Engineer: This site on the target, a Gluconobacter endonuclease, mixes greasy helical side chains with charged ones and adjoining loops, so a nanobody must cover hydrocarbon without stranding polar groups.

Target: MAARLLEERGLTILARRLRTPYGELDLLATDSEWLIAVEVKQRRSLRESASCLTVRQSRRLMEAFEYILLTKPEWNRPNTRFDLIVVDLSGQARRIQDALRQF

Starting nanobody: EVQLVESGGGLVQPGGSLRLSCAASGFRFDWYAMYWVRQAPGKGLEWVATILAFRGATYYVDSVKGRFTISRDNAKKSLYLQMNSLRAEDTAVYYCARGRAMLAINIYSVEGIAYRGQGTLVTVSS

Predicted complex (target, then binder):
């Protein structure tokens, strides 16, 4: 579901459930300009999407992503971003681009 | 808006020391890798040092390694460059810089820089 949404937007999936010493990244997607870490959350409704990530969880995800950037230079792109995909119980999804910016 | 204001430049003799400071505002400083870059007279922009946001790892161009130390104070939203054993070839305008996105992808180059201040001049002459 989430990976397909990213591919429909022209992104290539580089990795899924990518483990690091600082935590697991759900998805890592890329194009020529961007390397994007994507967190996938399931909630009862898409209205909960703005509250899906805590500051603590977000920092851990950023530490994991930083680790990947240092250890996988072949995935290097000019820009990085964190996106959130929230999926409700009906399978509807909303992508929140740059979801950690609000912190 | 992103603002970066450098200070601490000046005239110094070879072998001397200077400490550069950069006051940052308009963004969540502790979530971004930060850079020092420099531009010598008549030359292009050269990467000098990078400090990462979360682990605080530091990286330096070979010509300054062992002489310069990048550091940050996230509470004060400040970036620093301690420059020791200065040489004539270190003469340049030094810029505090930030990338477009939070993490540093191009940690060894100027390629990922989106914001920089007006710079502070360092002149090393005998």
């Amino acid at each position: 579901m989430a990976a397909r949404l990213l591919e429909e937007r022209g992104l290539t999936i580089l990795a899924r459930r990518l483990r690091t010493p600082y935590g697991e990244l759900d998805l890592l997607a890329t194009d020529s300009e961007w390397l994007i870490a994507v967190e996938v959350k399931q909630r009862r409704s898409l209205r909960e999407s703005a509250s899906c990530l805590t500051v603590r969880q977000s920092r851990r995800l950023m530490e994991a992503f930083e680790y990947i950037l240092l250890t996988k230079p072949e995935w290097n792109r000019p820009n990085t971003r964190f996106d959130l995909i929230v999926v409700d119980l009906s399978g509807q999804a909303r992508r929140i681009q740059d979801a950690l910016r609000q912190f | 808006e992103v603002q970066l204001v450098e200070s601490g430049g000046g005239l110094v003799q070879p072998g001397g020391s200077l400490r550069l400071s950069c006051a940052a505002s308009g963004f969540r400083f502790d979530w971004y890798a930060m850079y020092w870059v420099r531009q010598a007279p008549g030359k292009g922009l050269e990467w000098v040092a990078t400090i990462l946001a979360f682990r605080g790892a530091t990286y330096y161009v070979d010509s300054v390694k062992g002489r310069f130390t990048i550091s940050r104070d996230n509470a004060k939203k400040s970036l620093y460059l301690q420059m020791n054993s200065l040489r004539a070839e270190d003469t340049a305008v030094y810029y505090c810089a930030r990338g477009r996105a939070m993490l540093a992808i191009n940690i060894y180059s100027v390629e990922g820089i989106a914001y920089r201040g007006q710079g502070t001049l360092v002149t090393v002459s005998s």

Analyst: Every structure and binding effect here comes from computation, not measurement. Substitutions are in the binder, and each design is compared with the reference, the best so far.

Engineer: Does binding survive R to K at position 28 intact?

Analyst: Yes, intact, as predicted. Either side chain at this CDR1 position rests against target F103. The reference stays.

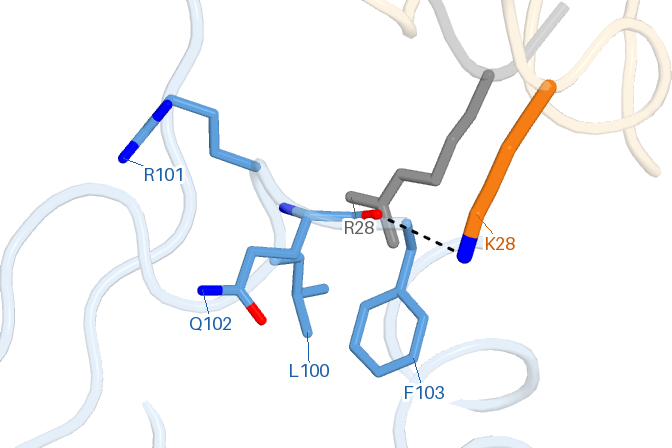
R to K at position 28 near target R101 and F103, with the old side chain gray, the new orange and target residues blue. These views use one predicted model apiece and draw its polar contacts as dashes; only those that persist from model to model count as bonds in the text.

Engineer: Would A to N at position 53 make a stronger or weaker binder?

Analyst: Weaker, by prediction. This CDR2 alanine's backbone hydrogen-bonds to target E66. Asparagine may crowd that spot, but its pose is uncertain.

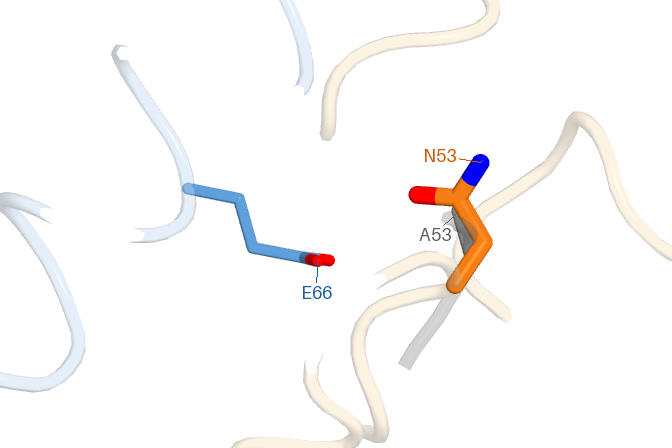
A to N at position 53, beside target E66.

Engineer: Say whether R to M at position 28 with D to L at position 30 raises binding.

Analyst: It doesn't; predicted binding falls. No reliable pose emerges. Leucine cannot keep the aspartate's salt bridge to target R59, though neither substitution is isolated.

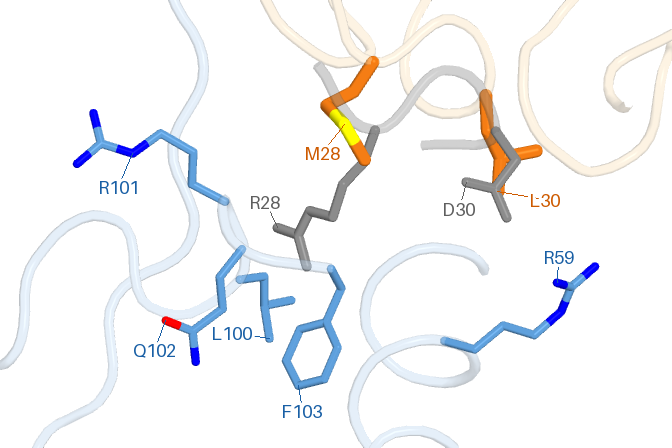
R to M at position 28 and D to L at position 30, near target R59 and F103.

Engineer: Does binding survive R to N at position 28 with A to M at position 104?

Analyst: Yes, about unchanged in the model, so the reference stays. The pose shifts: position 28 leaves target F103 and binder D30 loses its salt bridge. Perhaps compensating, binder M104 and M102 in CDR3 reach target W34 and F103, respectively.

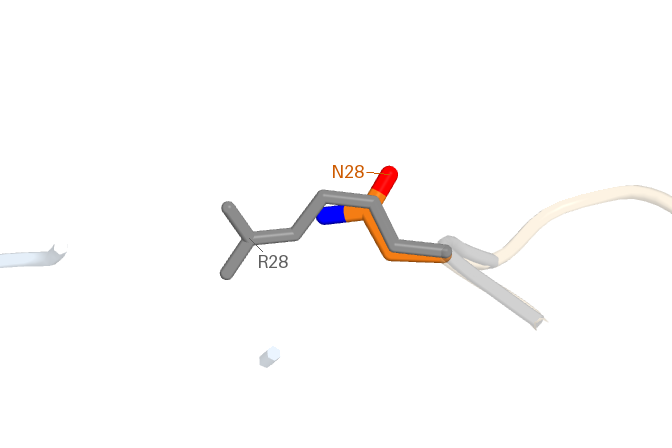
R to N at position 28, the old binder overlaid on the new pose, with no target residue near enough to draw.

Engineer: Stronger or weaker with R to S at position 28 and L to F at position 103?

Analyst: Predicted weaker. Binder L103 nestles among target M62, F65, E66 and L69. A ring may be too bulky there, but the pose is unsettled and two things change.

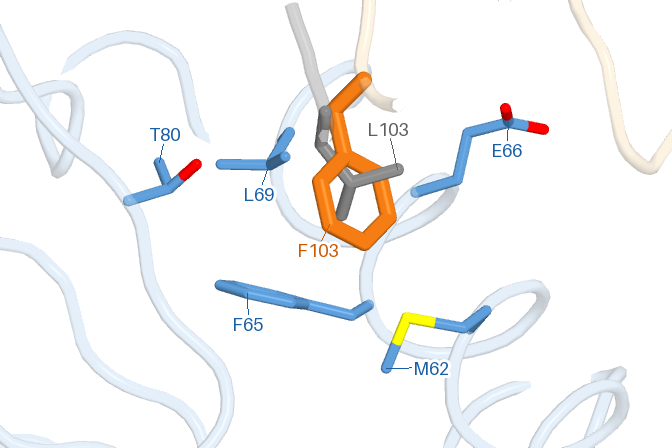
L to F at position 103, among target M62, F65 and L69.

Engineer: Say whether R to Y at position 28, L to I at position 52 and F to H at position 54 raise binding.

Analyst: They don't; computed binding drops sharply, with no dependable pose. Binder F54 lies across target R59, M62, E63 and E66, and the more polar histidine may cover them poorly, though any of the three could be responsible.

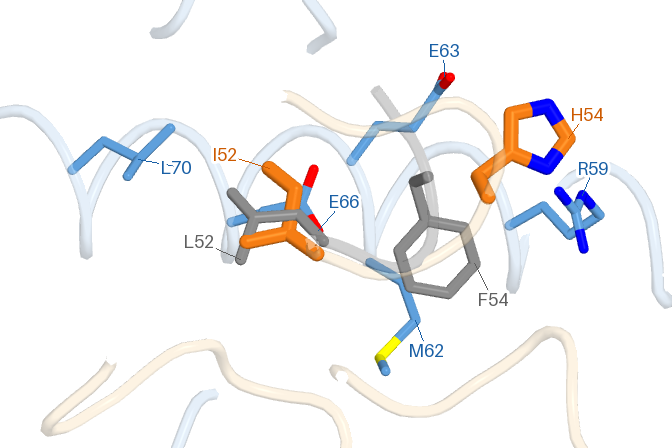
F to H at position 54 and L to I at position 52, overlaid on the earlier pose near target M62, E66 and L70.

Engineer: Does binding survive I to T at position 105 with I to P at position 107?

Analyst: Yes, and the prediction improves, making this the reference. Threonine keeps the backbone hydrogen bond to target N76, gives up packing against L69, and bonds to the target backbone at R77 and P78. A hydroxyl plausibly suits that loop. Proline makes no lasting contact but might help by stiffening CDR3.

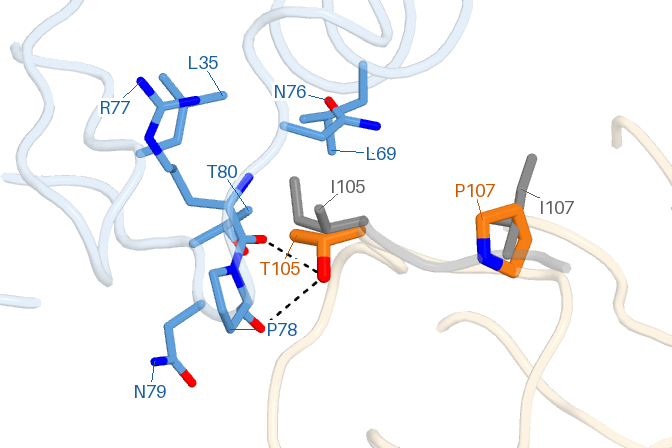
I to T at position 105 and I to P at position 107, near target N76 through T80.

Engineer: Would you call the binder stronger or weaker with L to V at position 103?

Analyst: Stronger, as modelled, and it becomes the reference. Valine retains leucine's helix contacts and adds a backbone hydrogen bond to target T80, while binder T105 meets target N79. The shorter side chain may let CDR3 settle closer.

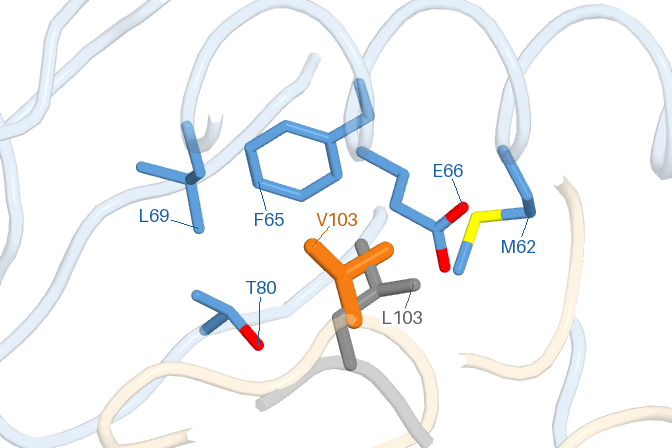
L to V at position 103, with target M62, F65, L69 and T80.

Engineer: Say whether R to Y at position 28, W to F at position 31 and A to L at position 101 raise binding.

Analyst: They don't; expected binding is far lower. Binder W31 covers target S58, R59 and M62, and a smaller ring may cover less. Without a trustworthy pose, the cause stays open.

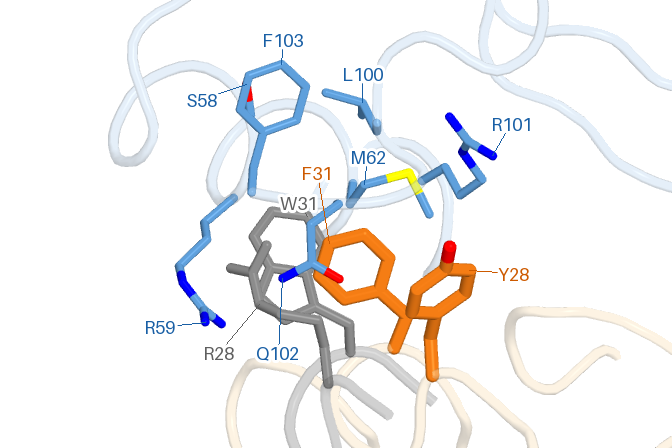
W to F at position 31 and R to Y at position 28, near target R59, M62 and F103.

Engineer: Does binding survive L to D at position 52, R to H at position 55 and T to S at position 105?

Analyst: No, it weakens greatly in the prediction, and no pose is convincing. Binder L52 leans on target E66 and L70, so one suspect is aspartate's charge beside an acid and a hydrocarbon.

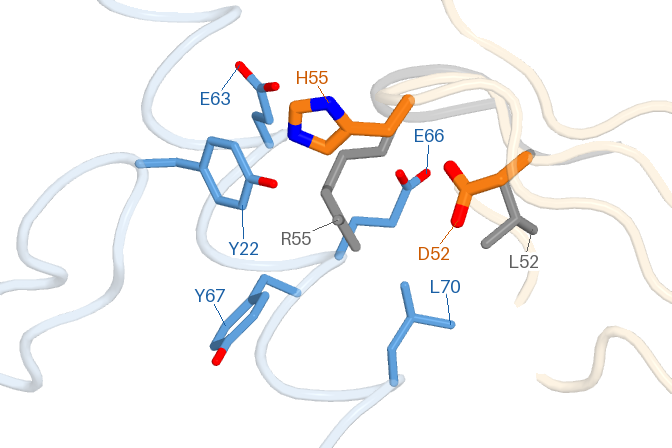
R to H at position 55 and L to D at position 52, overlaid on the earlier pose near target Y22, E66 and L70.

Engineer: Stronger or weaker with L to M at position 52, A to D at position 53 and T to N at position 105?

Analyst: Far weaker, by prediction, with placement unresolved. Aspartate might repel target E66, and asparagine might miss threonine's bond to the backbone of target P78.

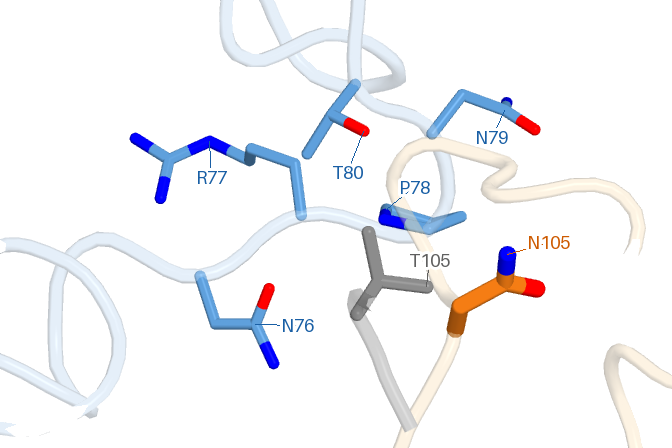
T to N at position 105, overlaid on the earlier pose near target N76 through T80.

Engineer: Say whether W to N at position 31 raises binding.

Analyst: It doesn't; modelled binding falls steeply. Asparagine hydrogen-bonds to target R59 and the F103 backbone, but that apparently cannot replace tryptophan's broad cover of target S58, R59 and M62.

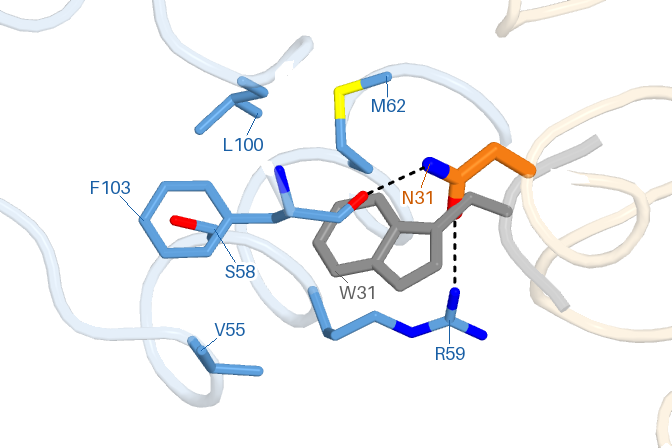
W to N at position 31, near target S58, R59, M62 and F103.

Engineer: Does binding survive A to N at position 101 intact?

Analyst: Yes, the prediction is level, and the reference stays. Alanine grazes target T80, and asparagine only brushes target P78 through T80. Binder R98 also nears the like-charged target R101.

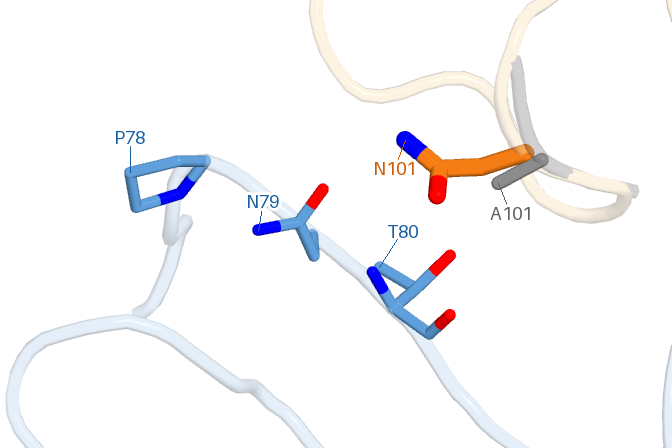
A to N at position 101, beside target P78, N79 and T80.

Engineer: Stronger or weaker with R to T at position 28 and M to P at position 102?

Analyst: Much weaker, as computed. Position 28 loses its bond to the backbone of target F103, and position 102 keeps target M62 but loses L100. Binder D30, W31 and T105 also shed contacts, although W31 gains target F103. Proline may distort CDR3.

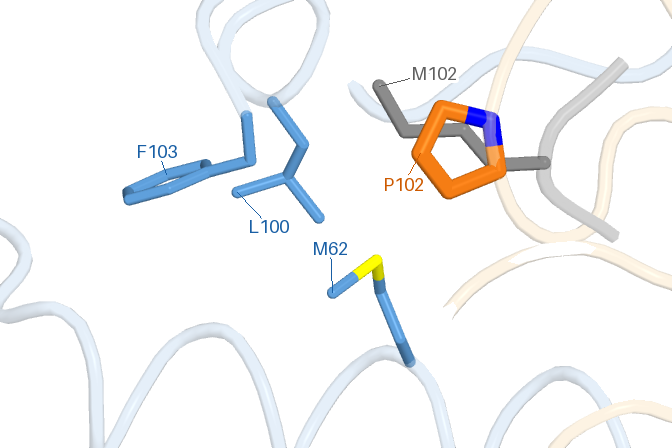
M to P at position 102, near target M62, L100 and F103.

Engineer: Say whether R to S at position 55, T to K at position 58 and A to V at position 104 raise binding.

Analyst: They don't; predicted binding is flat, so none is kept. Serine trades arginine's contacts with target Y22, E63 and Y67 for a side-chain hydrogen bond to target E66. The other two positions hardly engage, before or after.

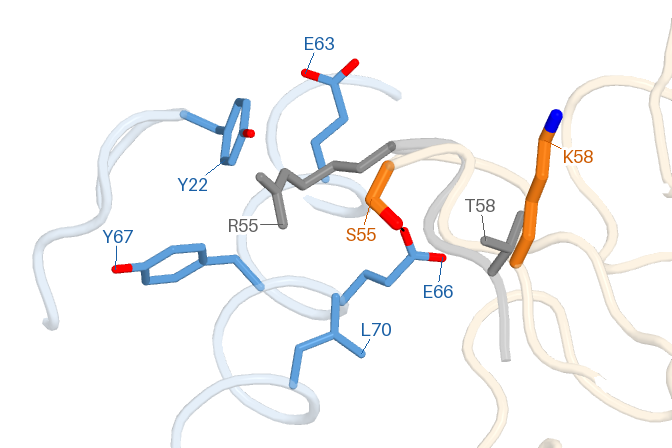
R to S at position 55 and T to K at position 58, with target Y22, E66 and Y67.

Engineer: Does binding survive Y to W at position 59 with V to S at position 103?

Analyst: No, it is predicted to weaken severely, leaving no credible pose. Serine probably suits the greasy target M62, F65 and L69 poorly, and tryptophan may not fit where tyrosine meets target L70.

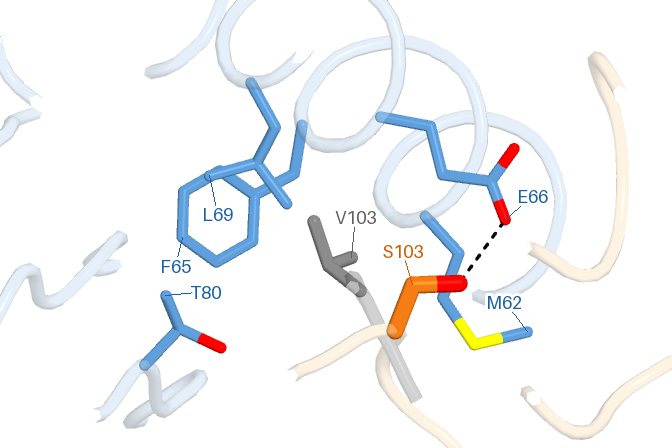
V to S at position 103, among target M62, F65 and L69.

Engineer: Stronger or weaker with L to M at position 52 alone?

Analyst: Weaker, the model suggests. Methionine still touches target E66 and L70, so local contacts don't explain it, though binder T105 loses packing against target P78 and N79.

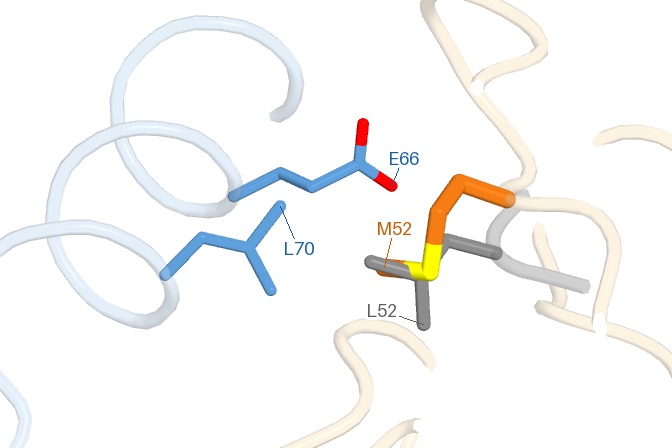
L to M at position 52, beside target E66 and L70.

Engineer: Say whether R to S at position 28, R to S at position 55 and A to N at position 101 raise binding.

Analyst: They do, in the prediction, and all are kept. Binder S28 still bonds to the backbone of target F103, against which binder W31 now packs. Binder S55 adds its bond to target E66. Binder N101 settles against target N79 and T80, bonding to the latter's backbone. That asparagine is neutral alone, so no single substitution earns the credit.

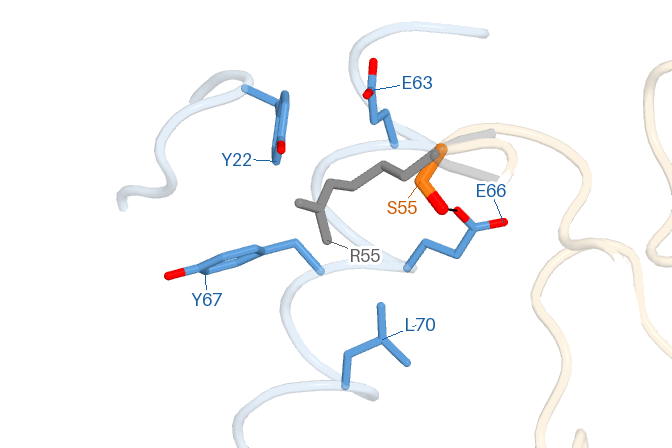
R to S at position 55, with target Y22, E63, E66 and Y67.

Engineer: Which design is best overall?

Analyst: That one, predicted to bind far better than the start, with moderate confidence in its interface. It carries S28, S55, N101, V103, T105 and P107.

Final nanobody: EVQLVESGGGLVQPGGSLRLSCAASGFSFDWYAMYWVRQAPGKGLEWVATILAFSGATYYVDSVKGRFTISRDNAKKSLYLQMNSLRAEDTAVYYCARGRNMVATNPYSVEGIAYRGQGTLVTVSS

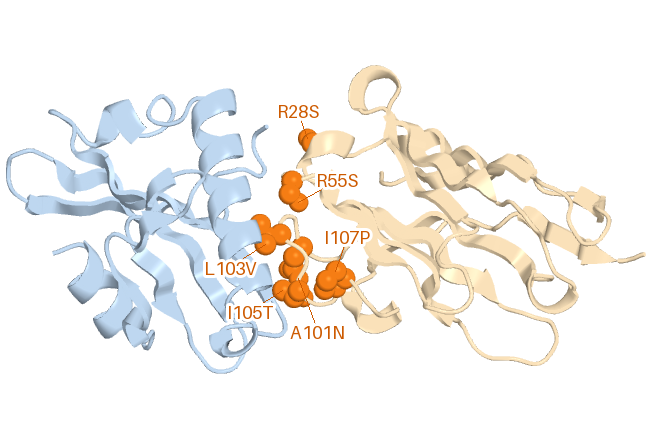
The final complex, target pale blue and binder pale orange, with side chains that differ from the start as orange spheres.

Engineer: What does this target want from a binder?

Analyst: The predictions favor hydrophobic cover on the target helix and hydrogen bonds along the neighboring loop. On the binder, that means broad aromatics at W31 and F54, leucine at 52, methionine at 102 and compact valine at 103. Binder D30 pairs with target R59, small A53 and S55 bond to target E66, and polar N101 and T105 meet the target backbone between N76 and T80. Position 28 seems more forgiving.

They disfavor asparagine at binder position 31 or 53 and methionine at 52. Less certainly, since these come in combinations, they argue against acids facing target E66, proline at binder position 102, and phenylalanine or serine at binder position 103.